Q: The target is a multicopper oxidase domain-containing protein from Alphaproteobacteria: MTDKPLFRTERNRHVVIAFENQTGWPHAMHLHGHHAKIVSRNGQSTPRDAWRDTIVLNRGERVEAAFVADNPGRWMIHCHMLGHQVAGMTSWFEVVA

The starting nanobody, numbered sequentially, is: QVQLQESGGGLVQAGGSLTLSCAVSGLTVSTYDMGWFRQAPGKEREFVAAISSIDGTTYYTDSVKGRFTISRDNAKNTVFLQMNSLKPEDTAVYYCAAGQIGVLGGIVIRVGPLYWGQGTQVTVSS

Here is the predicted structure of the unmutated complex.
């Protein structure tokens, strides 16, 4: 969607992404090329959560997710809900080799 | 050593205005995403506004759109938050932050750790 990435990281870095859904709607955020583990939801630790490529954010939720940036390249990050993709909820991130 | 120092908080009547400043040393404000967050008593810290390091694009949480303006002065290495038409619900400690901060369709995304200031209290009375 933009000419610049949402973020950039070095290969093999452990990256924590904090999401805060400030909308009145749930969103399903999808990270391409990587799987992330939710490590907290609304301030509560989630140490037994599974690795996933999609992170659901209910309205007003705060979620922290961690992934290992082990796949160099430019990867999409977007909302899985079709109306949100058309409305421009798409960006990208870069993992530098 | 990175330091972010907020100033400009205080007590103001509803409908009033304040300008917050964030003086930065140890990093260059033009090379980091800069943001303002706030924390009201008993609540979690929440996003208010951000300005992109790359193109200067600004983002705002819905409750402050049209009332608050984030800006930066690269020569002074300082970030500002102009707050107009203040409401009692704007009462909070306001924090300046630096790092990787983006907004995608109302989803605030922070990547990695941020540098934080100590905060400045804003109190809006009715």
């Amino acid at each position: 969607m933009t000419d610049k990435p949402l973020f950039r990281t070095e290969r093999n870095r452990h990256v924590v992404i904090a999401f805060e859904n400030q909308t009145g709607w749930p969103h399903a955020m999808h990270l391409h090329g990587h799987h992330a583990k939710i490590v907290s939801r609304n301030g509560q630790s989630t140490p037994r959560d599974a690795w996933r490529d999609t992170i659901v954010l209910n309205r007003g939720e705060r979620v922290e997710a961690a992934f290992v940036a082990d796949n160099p390249g430019r990867w999409m990050i977007h909302c899985h809900m079709l109306g949100h993709q058309v409305a421009g909820m798409t960006s990208w991130f870069e993992v530098v080799a | 050593q990175v330091q972010l120092q907020e100033s400009g908080g205080g007590l103001v009547q509803a409908g009033g205005s304040l300008t917050l400043s964030c003086a930065v040393s140890g990093l260059t404000v033009s090379t980091y995403d800069m943001g303002w967050f706030r924390q009201a008593p008993g609540k979690e810290r929440e996003f208010v506004a951000a300005i992109s390091s790359i193109d200067g694009t600004t983002y705002y949480t819905d409750s402050v759109k049209g009332r608050f303006t984030i800006s930066r002065d690269n020569a002074k290495n300082t970030v500002f938050l102009q707050m107009n038409s203040l409401k009692p619900e704007d009462t909070a400690v306001y924090y300046c932050a630096a790092g990787q901060i983006g907004v995608l369709g109302g989803i605030v995304i922070r990547v990695g750790p941020l540098y934080w200031g100590q905060g400045t209290q804003v109190t809006v009375s009715s």

A: All structures and outcomes here are computed predictions, not measurements.

Q: Does D55Q+L104D in the binder help, hinder, or do neither?

A: It hinders predicted binding, so the starting design remains the template. In CDR3, L104 lies against target M89, T90 and S91, whereas aspartate keeps only M89, probably a poor neighbour for a charge. In CDR2, D55Q gives up a marginal contact with target K4.

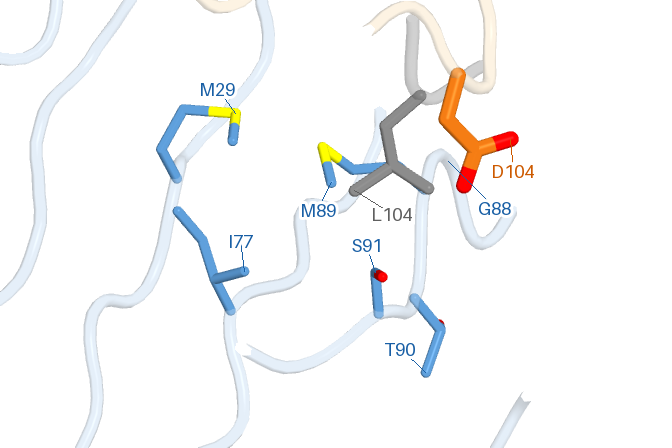
L104D is shown near target M89, T90 and S91, with the old side chain gray, the new one orange and target residues blue. These views use one predicted model apiece and draw its polar contacts as dashes; the text follows the consensus of the predictions, so the two can differ.

Q: Does the Q100G+V108P mutant outperform the template?

A: No, it fares far worse, with no reliable pose predicted. In CDR3, Q100 grazes target F7 and R8, while V108 pairs its backbone with target E20. Proline lacks an amide hydrogen and may disrupt that pairing, though its effect isn't isolated.

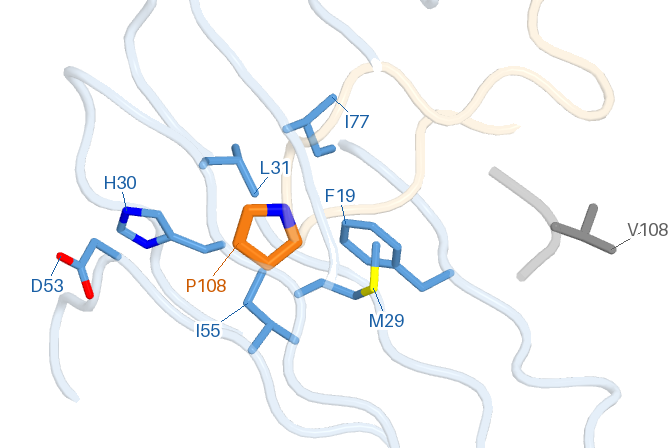
V108P is shown with the mutant laid onto the template's pose, alongside target F19, M29 and I77.

Q: Is the binder improved by G106H+I107F?

A: It appears not; predicted binding worsens greatly. H106 keeps the backbone hydrogen bond to target Q22 and adds target T23. I107 nestles among target F19, N21, H27, L57 and M89; phenylalanine trades F19 and M89 for M29 and C79, suggesting a ring fits this pocket differently.

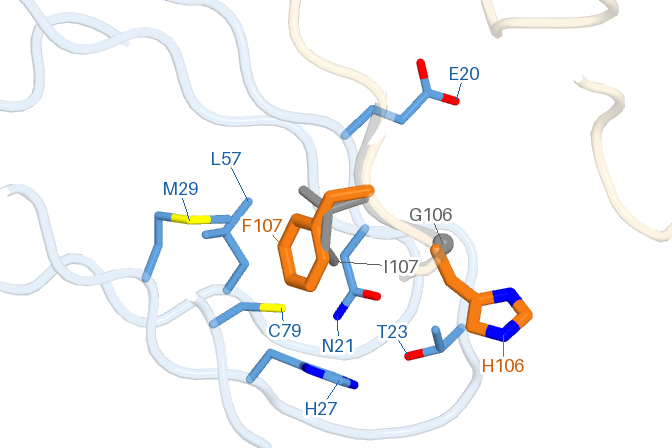
G106H+I107F is shown with target N21, T23, H27, M29, L57 and C79.

Q: What is your verdict on S52R+I54S?

A: A predicted help, and this becomes the template. In CDR2, S52 hydrogen-bonds to target K4, while the longer arginine reaches the backbone of target P5 and L6, plausibly anchoring that loop. S54 still touches target K4. Elsewhere, binder Q100 gains packing against target F7 and binder V111 against target I17, although binder I107 loses target M89.

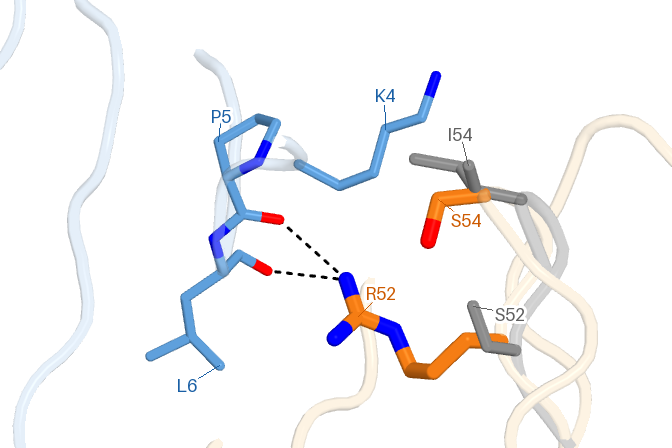
S52R+I54S is shown beside target K4, P5 and L6.

Q: Is it fair to say L104F+V108K outperforms this template?

A: No, it underperforms badly in the prediction, which cannot place it confidently. L104 normally meets target M89, T90 and S91, and V108 rests against target Q22. Added bulk or charge might interfere, but there are no trustworthy new contacts to judge by.

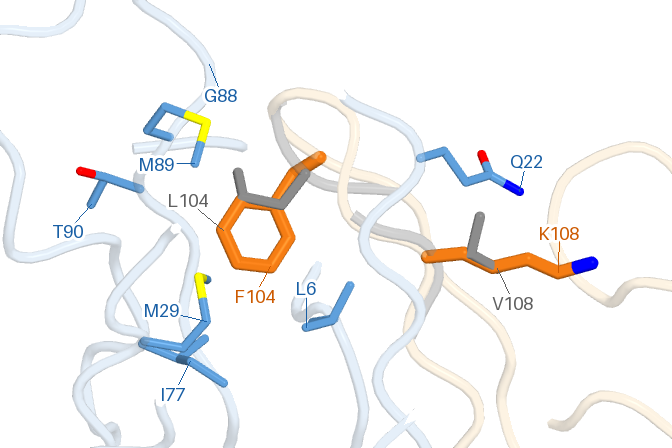
L104F+V108K is shown with target Q22, M89 and T90.

Q: Does G102V+V111Y improve the binder?

A: Apparently not; modelled binding worsens. In CDR3, V102 settles against target L6, which glycine only brushed. Y111 retains target F7 and I17, adds V15 and hydrogen-bonds to T9. However, binder R52 loses its bond to target P5, and binder Q100 its packing against target F7, so the bulk may displace useful contacts.

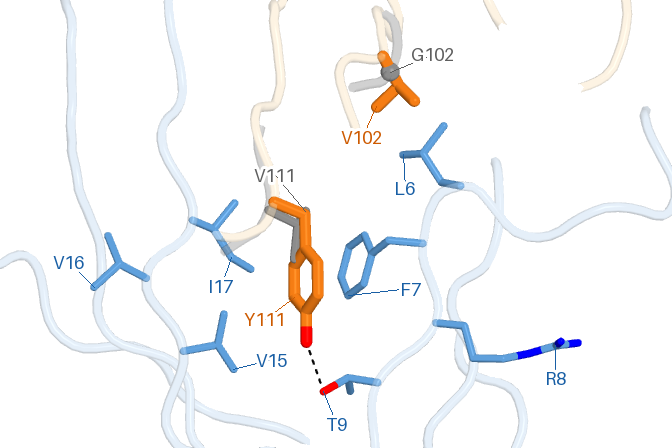
G102V+V111Y is shown with target L6, F7, T9, V15 and I17.

Q: Is S54I+Q100G a help, a hindrance, or neither?

A: A predicted hindrance. Restoring I54 adds target P5 to the K4 contact, but G100 loses glutamine's packing against target F7 and its hydrogen bond to the target R8 backbone. That loss plausibly outweighs the gain.

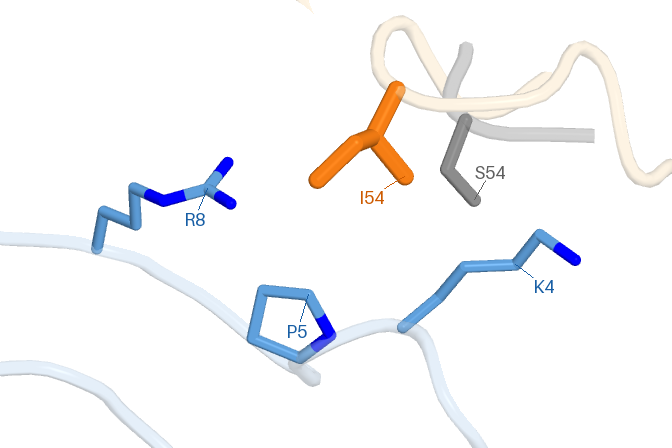
S54I is shown near target K4, P5 and R8.

Q: Does G106T+I107Y beat the template?

A: No, it does far worse, and no dependable complex is predicted. G106 normally bonds to the target Q22 backbone, and I107 sits among target F19, N21, H27, M29 and L57. A branched threonine and a large tyrosine may crowd this stretch.

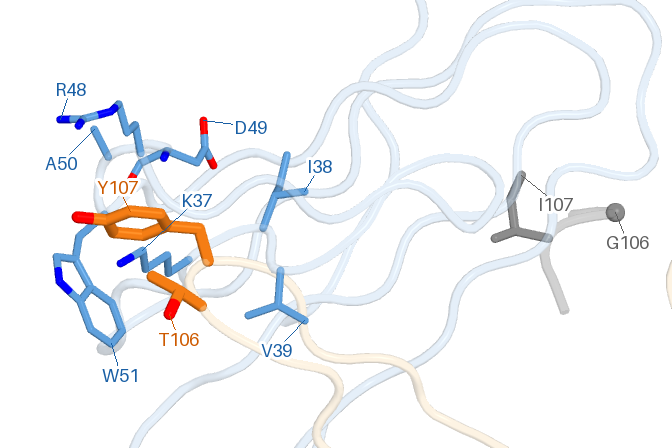
G106T+I107Y is shown with the mutant superimposed on the template's pose, alongside target K37, V39 and W51.

Q: Is the binder improved by G102I+V111N?

A: It appears not; computed binding falls sharply. I102 gains packing against target L6, but N111 keeps only target F7, losing I17. Binder R52 also loses its bonds to target P5 and L6. Asparagine probably suits this hydrophobic patch poorly, and bulk at 102 may again disturb R52.

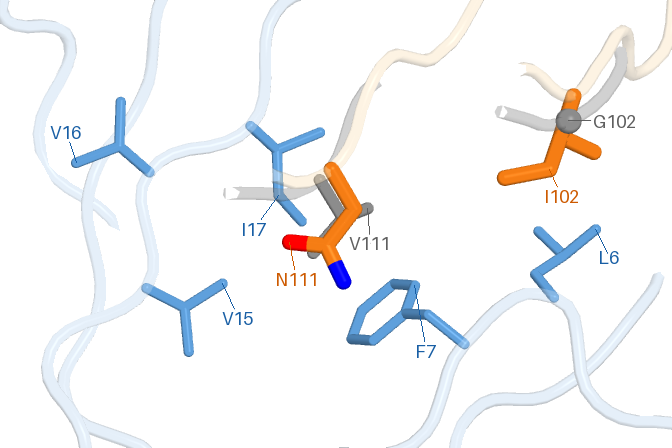
G102I+V111N is shown with target L6, F7 and I17.

Q: How do you judge L104W+I107N?

A: A large hindrance in the prediction. W104 spreads over target L6, M29, I77, H78, C79 and M89, and bonds to the M89 backbone. N107, however, retains only target N21 from isoleucine's pocket. Extra contact at 104 seemingly cannot replace hydrophobic filling at 107, though either substitution could be harmful.

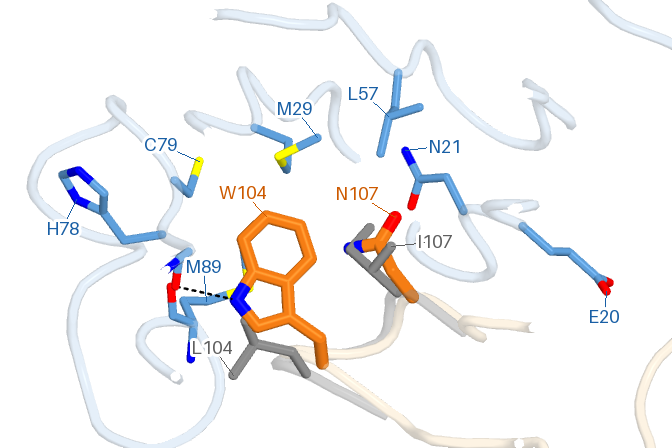
L104W+I107N is shown with target N21, M29, I77, H78, C79 and M89.

Q: Does the I109Y+V111F mutant outperform the template?

A: No, it is predicted to be far worse. Y109 keeps isoleucine's contacts with target L6 and F19 and adds I17. F111 keeps target F7 but exchanges I17 for T9 and V15. The contacts alone don't explain so large a drop; the rings may compete for space.

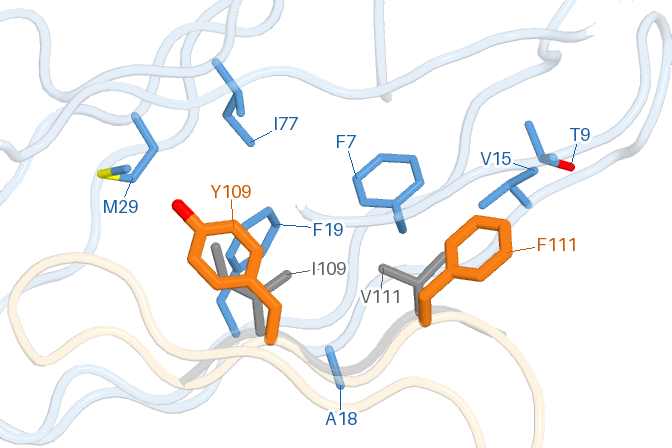
I109Y+V111F is shown with target F7, T9, V15 and F19.

Q: Does Q100E+I109A make a better binder?

A: It seems not; expected binding weakens. E100 preserves glutamine's contacts with target F7 and R8. A109 loses target L6, and binder I107 loses target F19. Alanine may leave this hydrophobic surface underfilled, although the new charge could also matter.

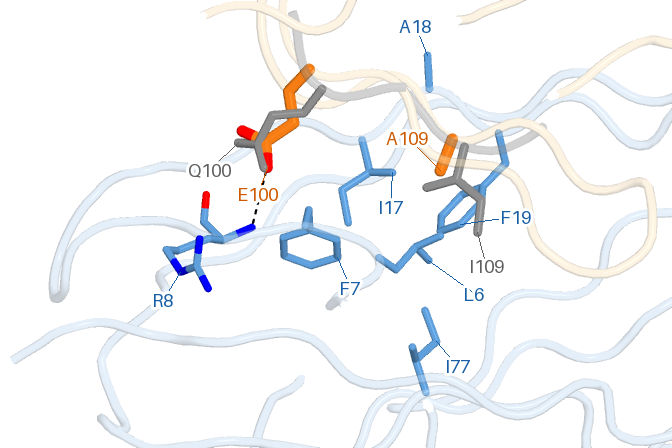
Q100E+I109A is shown with target L6, F7, R8 and F19.

Q: Would V108K+I109W help, hinder, or do neither?

A: It is predicted to hinder greatly, leaving the pose uncertain. V108 normally pairs with the target E20 backbone, and I109 covers target L6 and F19. Tryptophan may be too big there, but both mutants carrying K108 lack a reliable pose, so lysine is also suspect.

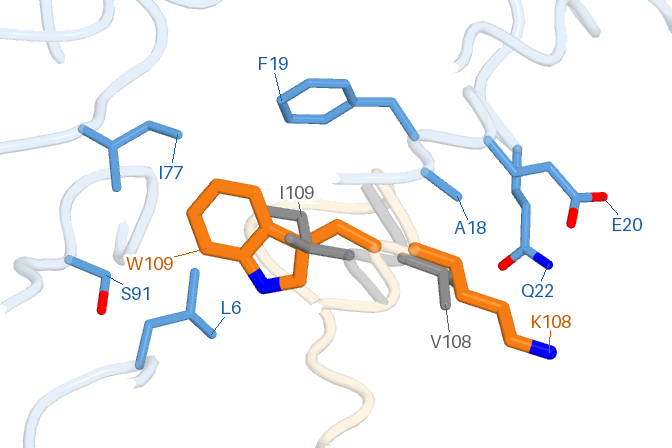
V108K+I109W is shown with target L6, F19, E20 and Q22.

Q: Does S54N+G106P outperform the template?

A: No, predicted performance is on par, and the template stays. N54 lets go of target K4. P106 gives up the backbone bond to target Q22 but leans on T23 and H27, while binder L104 trades target S91 for L6, I77 and H78. The gains and losses may cancel.

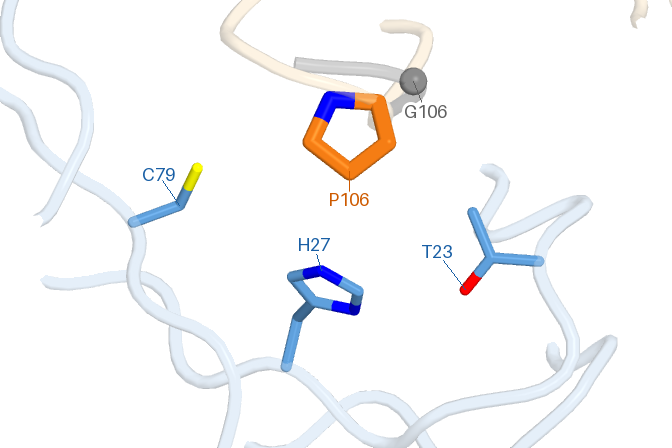
G106P is shown beside target T23, H27 and C79.

Q: Is the binder improved by T57S+P113E?

A: It appears so in the prediction, and both substitutions carry forward. Neither position 57 in CDR2 nor 113 in CDR3 touches the target consistently, before or after. Binder L104 gains target L6, but the contacts offer no direct explanation.

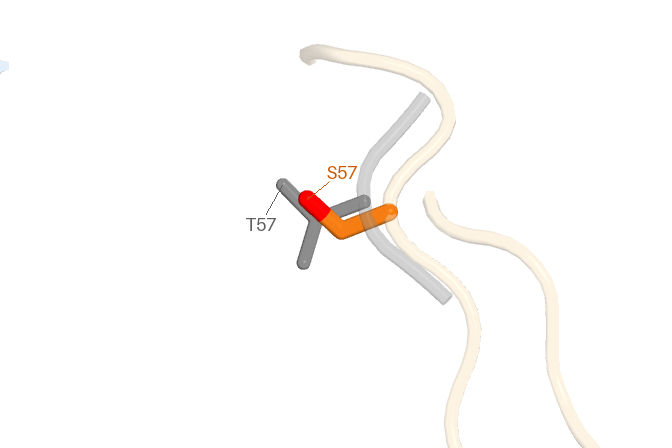
T57S is shown with no target residue close enough to be drawn.

Q: What is your verdict on V108A+L114I?

A: A help to predicted binding, making this the template. A108 keeps the backbone bond to target E20 while shedding valine's contact with target Q22. Position 114 has no lasting target contact either way, and binder L104 loses target L6 and S91. These changes don't account for the gain.

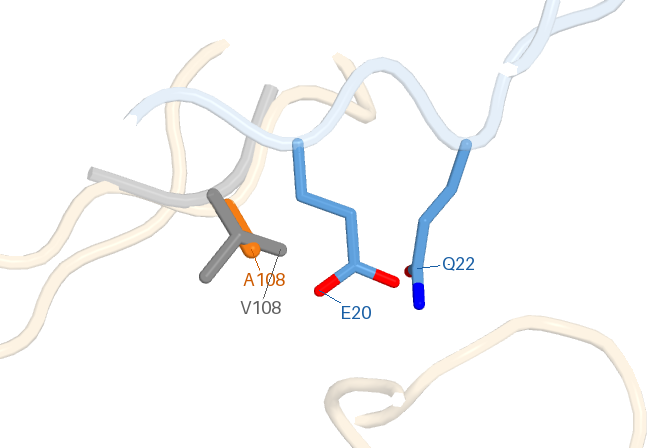
V108A is shown beside target E20 and Q22.

Q: Which design is best overall?

A: The one carrying S52R+I54S+T57S+V108A+P113E+L114I, which has a confidently modelled interface and is predicted to bind far better than the start: QVQLQESGGGLVQAGGSLTLSCAVSGLTVSTYDMGWFRQAPGKEREFVAAIRSSDGSTYYTDSVKGRFTISRDNAKNTVFLQMNSLKPEDTAVYYCAAGQIGVLGGIAIRVGEIYWGQGTQVTVSS

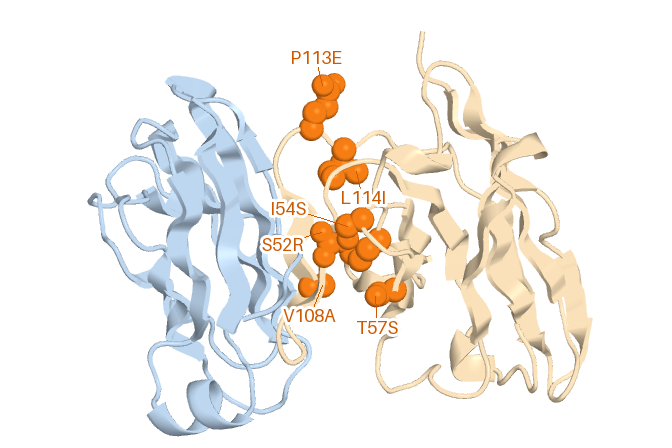
The whole final complex is shown with the target pale blue, the binder pale orange and the side chains that differ from the start as orange spheres.

Q: What does this target want from a binder?

A: The predictions favor a CDR3 that runs alongside a target strand, with binder G106, A108, R110 and G112 pairing backbones with target Q22, E20, A18 and V16. They favor medium-sized aliphatic side chains around it: L104 against target M89 and T90, I107 in the target's F19, H27 and L57 pocket, I109 over target L6 and F19, and V111 against target F7 and I17. Alanine suffices at 108.

Long hydrogen-bonding side chains appear to suit the target's nearby loop, with binder R52 reaching the backbone of target P5 and L6, and binder Q100 that of target R8. The binder's framework adds bonds from F47 and T61 to target Q22, and from R45 to target R62.

The predictions disfavor mutants with aromatics at binder positions 104, 107, 109 or 111, aspartate at 104, asparagine at 107 or 111, alanine at 109, proline or lysine at 108, bulk at 102, or glycine at 100. Because the substitutions come in pairs, each individual preference remains an inference.